# Nanobody design against a Xanthomonadales acid phosphatase

The target was an acid phosphatase from Xanthomonadales, possibly a single domain of it.

Target sequence: MNISPLRLKSALLGLTLLVSAAAHADDTPRYLDDAKLHELQTIIAPPSVPGSPEDRADRAVTDRAYAAARGKDEAALAKKEEEFDAFAFARVLGPGFDASKLPHTAALFTEVQKETAKAVKEAKNHWQRDRPCPLDSCHKDPEGDEKNLKKKSYGYPSGHSTRATVFAVLLGKLMPQRTDALAGYARDVGWRRVVRGVHTPQDIFAGRVFGQALAAAFLANPALQKDMEAAEAELTAAGLTAPMGEAKAAMVQ

Starting nanobody (both chains numbered sequentially, without an antibody scheme): QVKLEESGGGLVQAGGSLRLSCAASGRTSGLYISGWFRQTPGKERELVAAISKSGSFIHYADSVKGRFTISRDNAKSTVYLQMNSLKPEDTAVYYCAAKELFSVETYWGPGTQVTVSS

In silico complex, binder last:
Amino acid sequence: MNISPLRLKSALLGLTLLVSAAAHADDTPRYLDDAKLHELQTIIAPPSVPGSPEDRADRAVTDRAYAAARGKDEAALAKKEEEFDAFAFARVLGPGFDASKLPHTAALFTEVQKETAKAVKEAKNHWQRDRPCPLDSCHKDPEGDEKNLKKKSYGYPSGHSTRATVFAVLLGKLMPQRTDALAGYARDVGWRRVVRGVHTPQDIFAGRVFGQALAAAFLANPALQKDMEAAEAELTAAGLTAPMGEAKAAMVQ
Amino acid sequence: QVKLEESGGGLVQAGGSLRLSCAASGRTSGLYISGWFRQTPGKERELVAAISKSGSFIHYADSVKGRFTISRDNAKSTVYLQMNSLKPEDTAVYYCAAKELFSVETYWGPGTQVTVSS
């Protein structure tokens, strides 16, 4: 992707024009560049000192939630949510919120998800907080729920909590009549990471704070604002920005 | 308050063309014309074409794709619907709609009749 092969001359100069943007493997961010993401990673407080009373209390919540949920429906849902994107919010927005029918909205949230994941990865590497290990679950059976045993990642802030928060804020802007339901679902997604045994409450709350900060930065970005305008028009054409019967949306479950 | 005025309707032979205009006046700060709808007697209004505030997103109902073109002139606060290859089933009252960005409320014009004779 470099300039050298094109520069030849160059006069030319119709430069980034040729690539038509958004091509292929160019990972250039559309909204928040690396400097902005780096700037934001310290907006959350440092996690509790390892082994402190606060750290132990935080991890004990995960120990209890994990143990209490084993074999129950909440644990099964928490496992299924390992694969999580913005269209998981169809659970509270209804079946019309479907990526195959909403390509502009899907493209927006795909890019937001990519940039959020990068921000979370950098913040995790900055804070380096170990994940909880309830009932020795992080060292058990490779066929179990511990697929992260080969590729350790840090827990603070939670990626699911951060992404769910960013999505809920942006979706709440697009569909303001759904703001409370979106926020509630994002909170539940975060809690289910505690139930899953892979995060503590501190990880989840930090993810909420970080997600709110990221969402604010996204909304201040002019390219994001334009893509949000297109997504709103698409959602309006699909009938998703008008008041919807709460009963129909709930019955989709 | 905002006023929306549709114009350009009328009677046309099947296969003909019409160009509708919707102009917004009055309190337009924060409002944009978001598209065109149509309604036949006894039926619900249906979307014909939607356009984003910048014009970067356009959507057409399947029944009009390839025949109708929506466009906007934001300097004039006006949106157009070019209707080509008109069919008798396109006969309806055509309404433009406006909204504030990120709002659920829709403002409607009074409508303009389009009649397509066979």

All structures and outcomes here were computed, and none was tested by experiment.

## Candidate 1: S to D at position 54, F to W at position 102

Swapping S to D at position 54 in CDR2 and F to W at position 102 in CDR3 sent computed binding far down. In the incumbent, the best design so far, S54 only grazed target E229. F102 lay against target K173, L174, M228 and E232, and its backbone hydrogen-bonded to E232. The candidate had no reliable pose. The larger ring may have crowded the site, but the two swaps could not be separated.

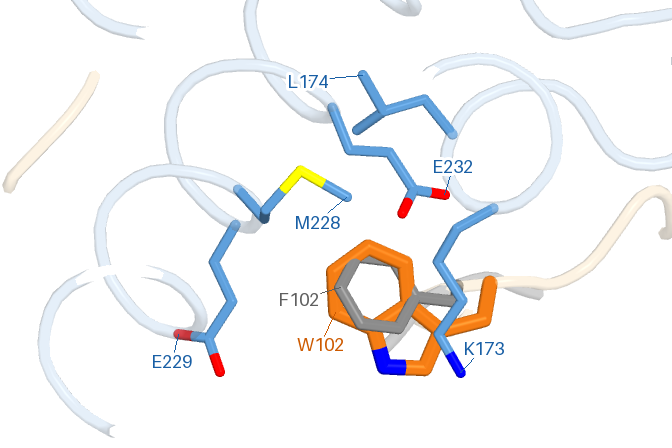
F to W at position 102 near target K173, L174, M228 and E232, with the old side chain gray, the new one orange and target residues blue. Each close-up shows one of several predicted models, with close polar atoms joined by dashes; the text goes by what most predictions agree on, which may be fewer bonds.

## Candidate 2: L to W at position 101, F to L at position 102

With L to W at position 101 and F to L at position 102, computed binding went down sharply. L101 had rested on target E229, beside the ring of F102. The swaps added bulk at one CDR3 position and removed an aromatic face at the next. Either might have spoiled the fit, and no dependable pose emerged.

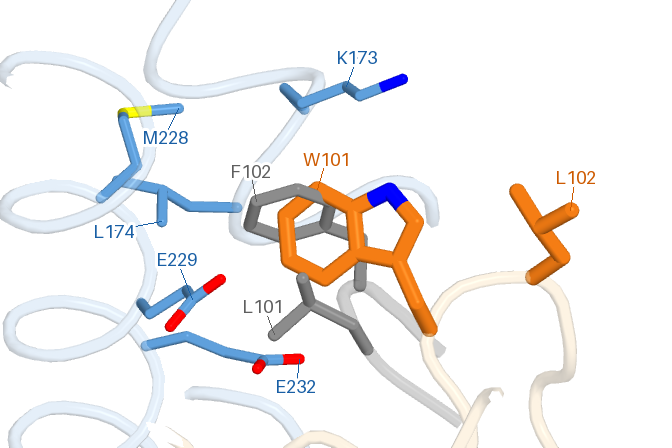
L to W at position 101 and F to L at position 102, laid onto the earlier pose near target M228, E229 and E232.

## Candidate 3: F to L at position 57, F to N at position 102

Combining F to L at position 57 with F to N at position 102 brought a large drop in computed binding. F57, in CDR2, had covered target H104, A230, A233 and E234, whose alanines left room for a broad, flat side chain. Losing two rings at once probably removed much of the packing, and the binder's placement became uncertain.

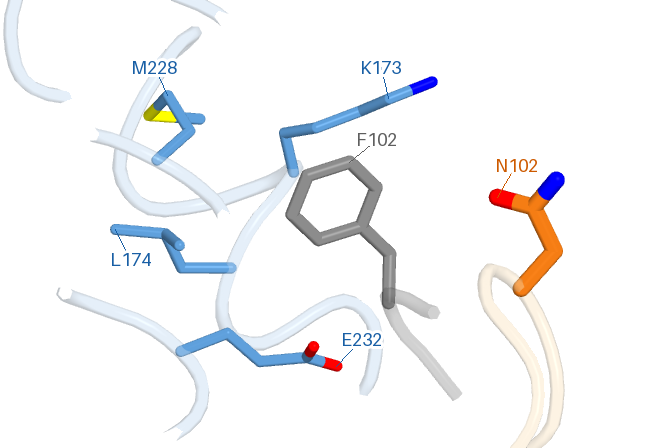
F to N at position 102, laid onto the earlier pose near target K173, L174, M228 and E232.

## Candidate 4: A to V at position 50, F to I at position 102

Computed binding fell a long way after A to V at position 50 and F to I at position 102. A50, in CDR2, had just brushed target A237. Isoleucine kept position 102 hydrophobic, but its short, branched shape may not have spanned the same surface as a ring. Without a trustworthy pose, crowding by V50 was also possible.

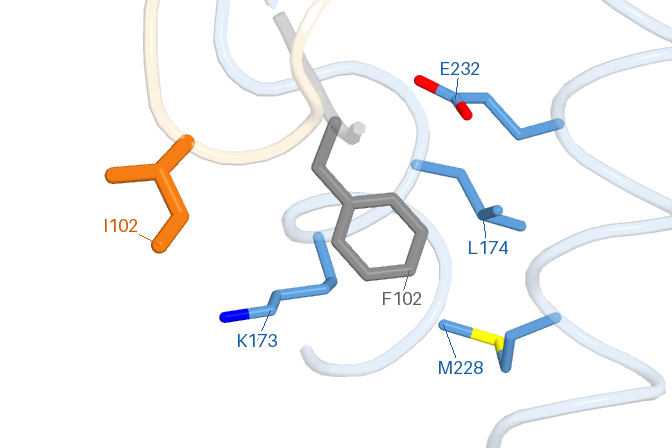
F to I at position 102, laid onto the earlier pose near target K173, L174, M228 and E232.

## Candidate 5: L to Q at position 101

The single swap of L to Q at position 101 lowered computed binding and left no reliable pose. Although target E229 is charged, its side chain has a nonpolar stem on which L101 could rest. Glutamine, more polar and flexible, presumably suited that contact less well.

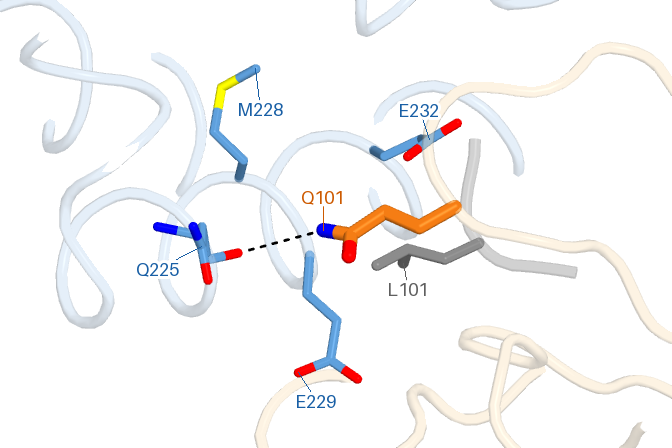
L to Q at position 101 near target Q225, M228, E229 and E232.

## Candidate 6: S to K at position 54

On its own, S to K at position 54 drove computed binding steeply down. Serine had made only a glancing contact with target E229. Lysine could in principle have paired with that glutamate, but no convincing pose formed. Repulsion from target K226, about a helical turn away, was one possible reason.

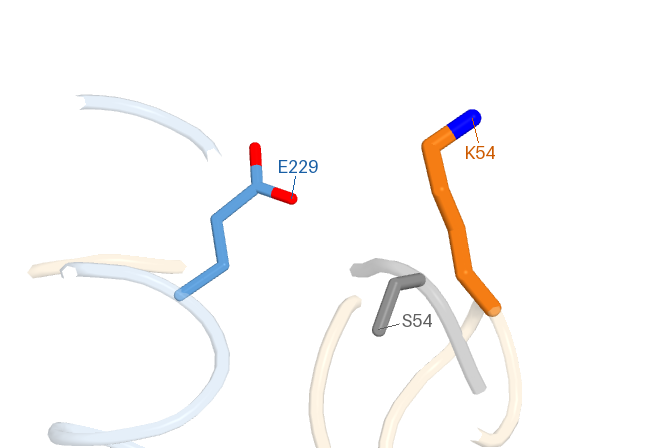
S to K at position 54 near target E229.

## Candidate 7: Y to F at position 32

When Y to F at position 32 was tried in CDR1, computed binding went down. Y32 had hydrogen-bonded to target E232, and phenylalanine lacks its hydroxyl. The new pose was uncertain, but the result suggested that a polar group was useful beside this acidic stretch of helix.

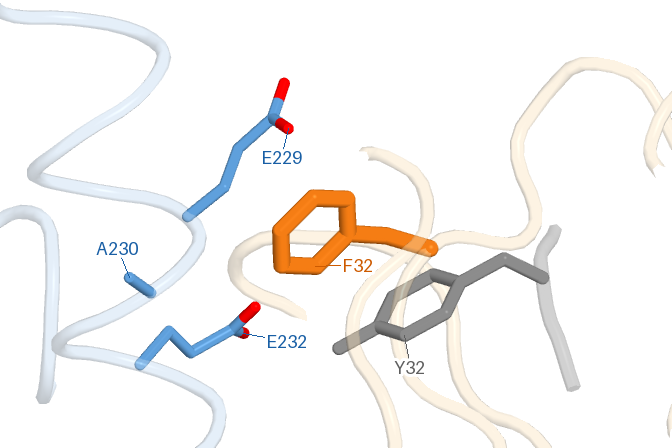
Y to F at position 32, laid onto the earlier pose near target E229, A230 and E232.

## Candidate 8: F to Y at position 102

After F to Y at position 102, computed binding went up, and this candidate became the incumbent. Y102 kept the packing against target K173, L174, M228 and E232, though its backbone hydrogen bond was absent. The pose shifted, bringing binder L101 against target E232. Tyrosine preserved the ring's shape while adding a polar tip, which may have suited a site mixing charged and hydrophobic residues. No new hydrogen bond accounted for the gain.

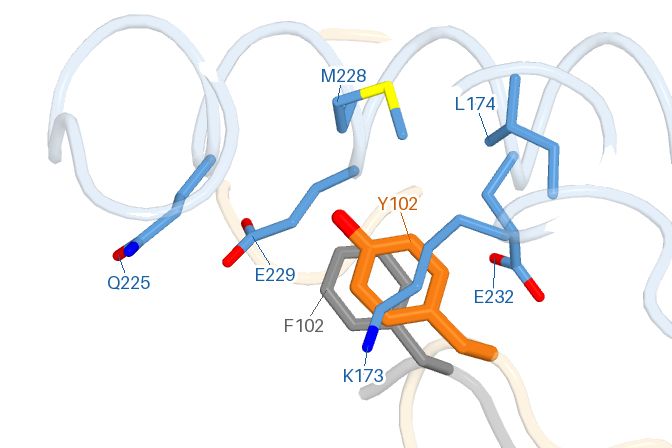
F to Y at position 102 near target K173, L174, M228 and E232.

## Candidate 9: S to V at position 52, V to N at position 104

The pairing of S to V at position 52 and V to N at position 104 took computed binding far below the incumbent's. S52, in CDR2, had lightly touched target E229, A230 and A233, while V104, in CDR3, lay on target A242. Valine may have been too bulky beside the helix, or asparagine a poor partner for alanine. No dependable pose was available to tell which.

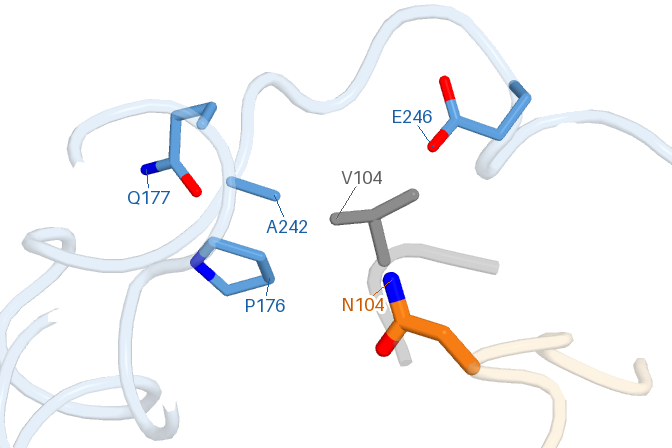
V to N at position 104, laid onto the earlier pose near target P176, Q177 and A242.

## Candidate 10: Y to N at position 102

Y to N at position 102 caused a large fall in computed binding. The contacts of Y102 with target K173, L174, M228 and E232 gave way to an uncertain pose. As the only swap, it showed that a small polar side chain could not stand in for tyrosine, probably because the ring supplied the packing.

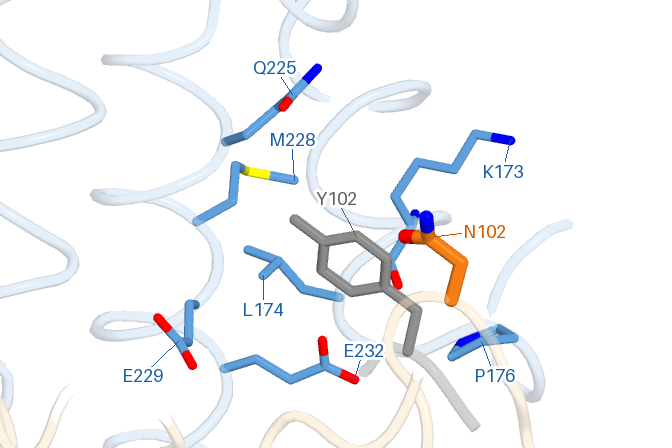
Y to N at position 102 near target K173, L174, M228 and E232.

## Candidate 11: S to D at position 54, T to V at position 106

Together, S to D at position 54 and T to V at position 106 raised computed binding, and both were carried forward in the new incumbent. Where S54 had skimmed target K226 and E229, D54 formed a salt bridge with K226. In CDR3, T106 had lacked a steady contact, whereas the more hydrophobic V106 just reached target A242.

The pose moved again. Binder Y32 traded its hydrogen bond to target E232 for packing on E229, and binder I33 settled on target A233 and T236. Binder K53 lost target E229, and binder F57 lost target A230. Neither swap could take sole credit, but the acceptance of D54 here pointed to W102 as the likelier problem in candidate 1.

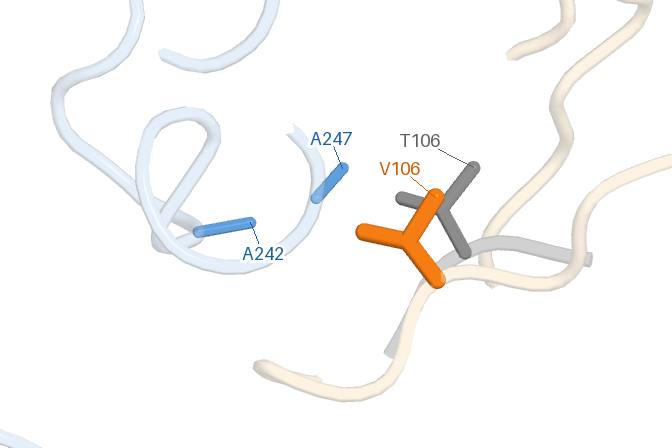
T to V at position 106 near target A242 and A247.

## Candidate 12: S to Y at position 52, V to I at position 104

Computed binding dropped heavily with S to Y at position 52 and V to I at position 104. In the incumbent, S52 grazed target A233 and V104 rested on target Q177. Both swaps added bulk, and no reliable pose resulted. As in candidate 9, limited room at position 52 was a plausible but untested explanation.

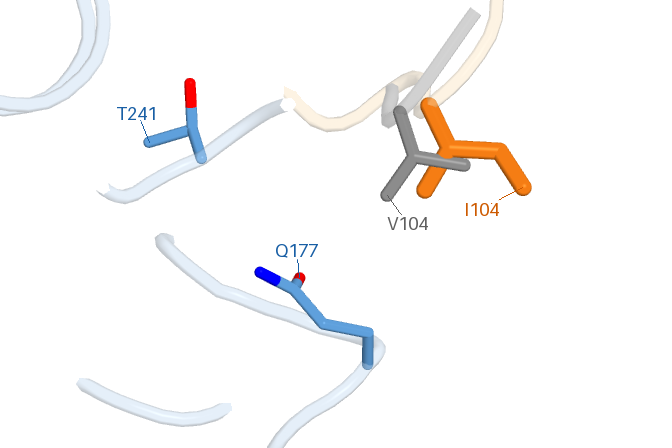
V to I at position 104, laid onto the earlier pose near target Q177 and T241.

## Candidate 13: Y to R at position 32, G to E at position 55, V to T at position 104

With Y to R at position 32, G to E at position 55 and V to T at position 104, computed binding rose, and all three passed into the incumbent. R32 kept the packing on target E229 and added a salt bridge to it. Position 55, in CDR2, had no steady contact before or after. T104, similar in shape to valine, lay on target P176 instead of Q177.

Binder F37 gained packing on target P243, V106 on A242 and Y102 on M228, a contact that had come and gone. Binder I33 lost packing on target T236, and Y102 on L174 and E232. The salt bridge was an attractive explanation, but no candidate isolated it.

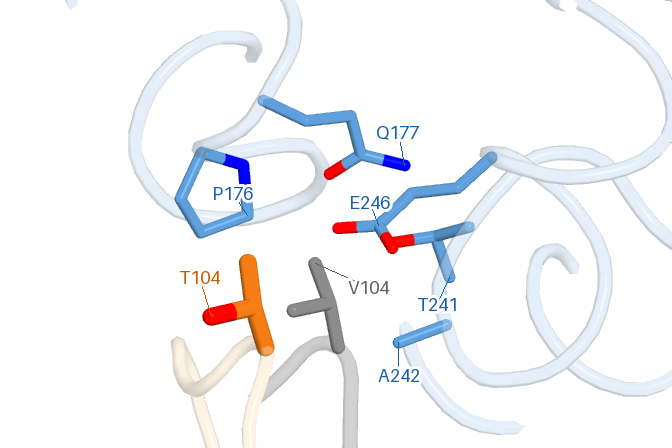
V to T at position 104 near target P176, Q177 and A242.

## Candidate 14: R to K at position 32, I to W at position 33, F to R at position 57

R to K at position 32, I to W at position 33 and F to R at position 57 sent computed binding down by a wide margin. R32 had paired with target E229, I33 had sat on target E232 and A233, and F57 had covered target H104, A233, E234 and A237. Lysine kept the charge, but tryptophan added bulk and arginine put a charge on an alanine-rich surface. Any of the three could have led to the uncertain pose.

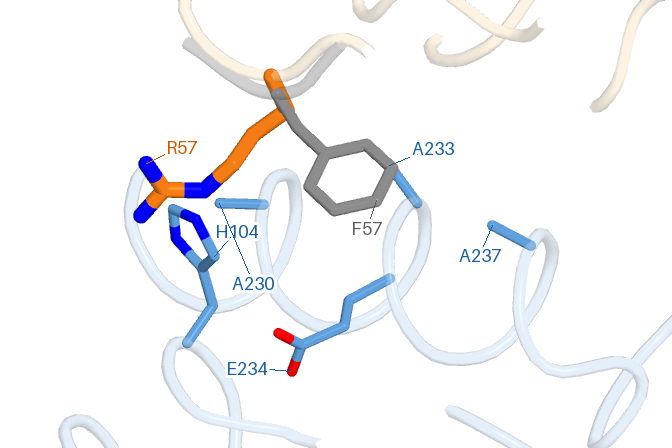
F to R at position 57, laid onto the earlier pose near target H104, A233, E234 and A237.

## The final design

Candidate 13 was the best overall, with a confidently modelled interface and computed binding far above the start. It carried the new residues R32, D54, E55, Y102, T104 and V106.

Final sequence: QVKLEESGGGLVQAGGSLRLSCAASGRTSGLRISGWFRQTPGKERELVAAISKDESFIHYADSVKGRFTISRDNAKSTVYLQMNSLKPEDTAVYYCAAKELYSTEVYWGPGTQVTVSS

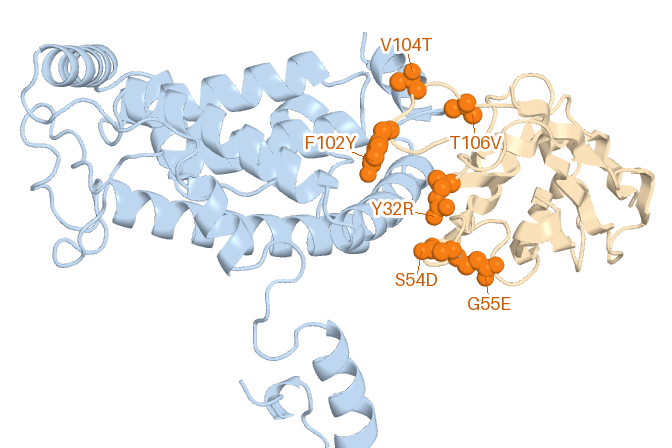
The final complex, with the target pale blue, the binder pale orange and side chains that differ from the start as orange spheres.

## What the predictions favored

The predictions favored a binder lying along the target helix from M228 to A237. An aromatic ring at binder position 102, preferably tyrosine, packed on target K173 and M228, with a backbone hydrogen bond to E232 in the final model. Binder R32 and K99 supplied positive partners for target E229 and E232, while L101 packed against both.

Binder I33, F57, L47 and H59 covered the alanine-rich stretch around target A233 and A237. At the neighboring loops, compact side chains fitted: binder T104 on target P176 and V106 on A242 and P243, with framework F37 and W108 also on P243. The case for binder D54 was less clear, since the final model placed it near the like charge of target E229, without the K226 salt bridge.

Single swaps argued against binder N102, Q101, K54 and F32. Extra bulk at binder positions 33, 52, 101 or 102 and loss of the F57 ring also accompanied falls in computed binding, but only alongside other swaps, so those warnings were less certain.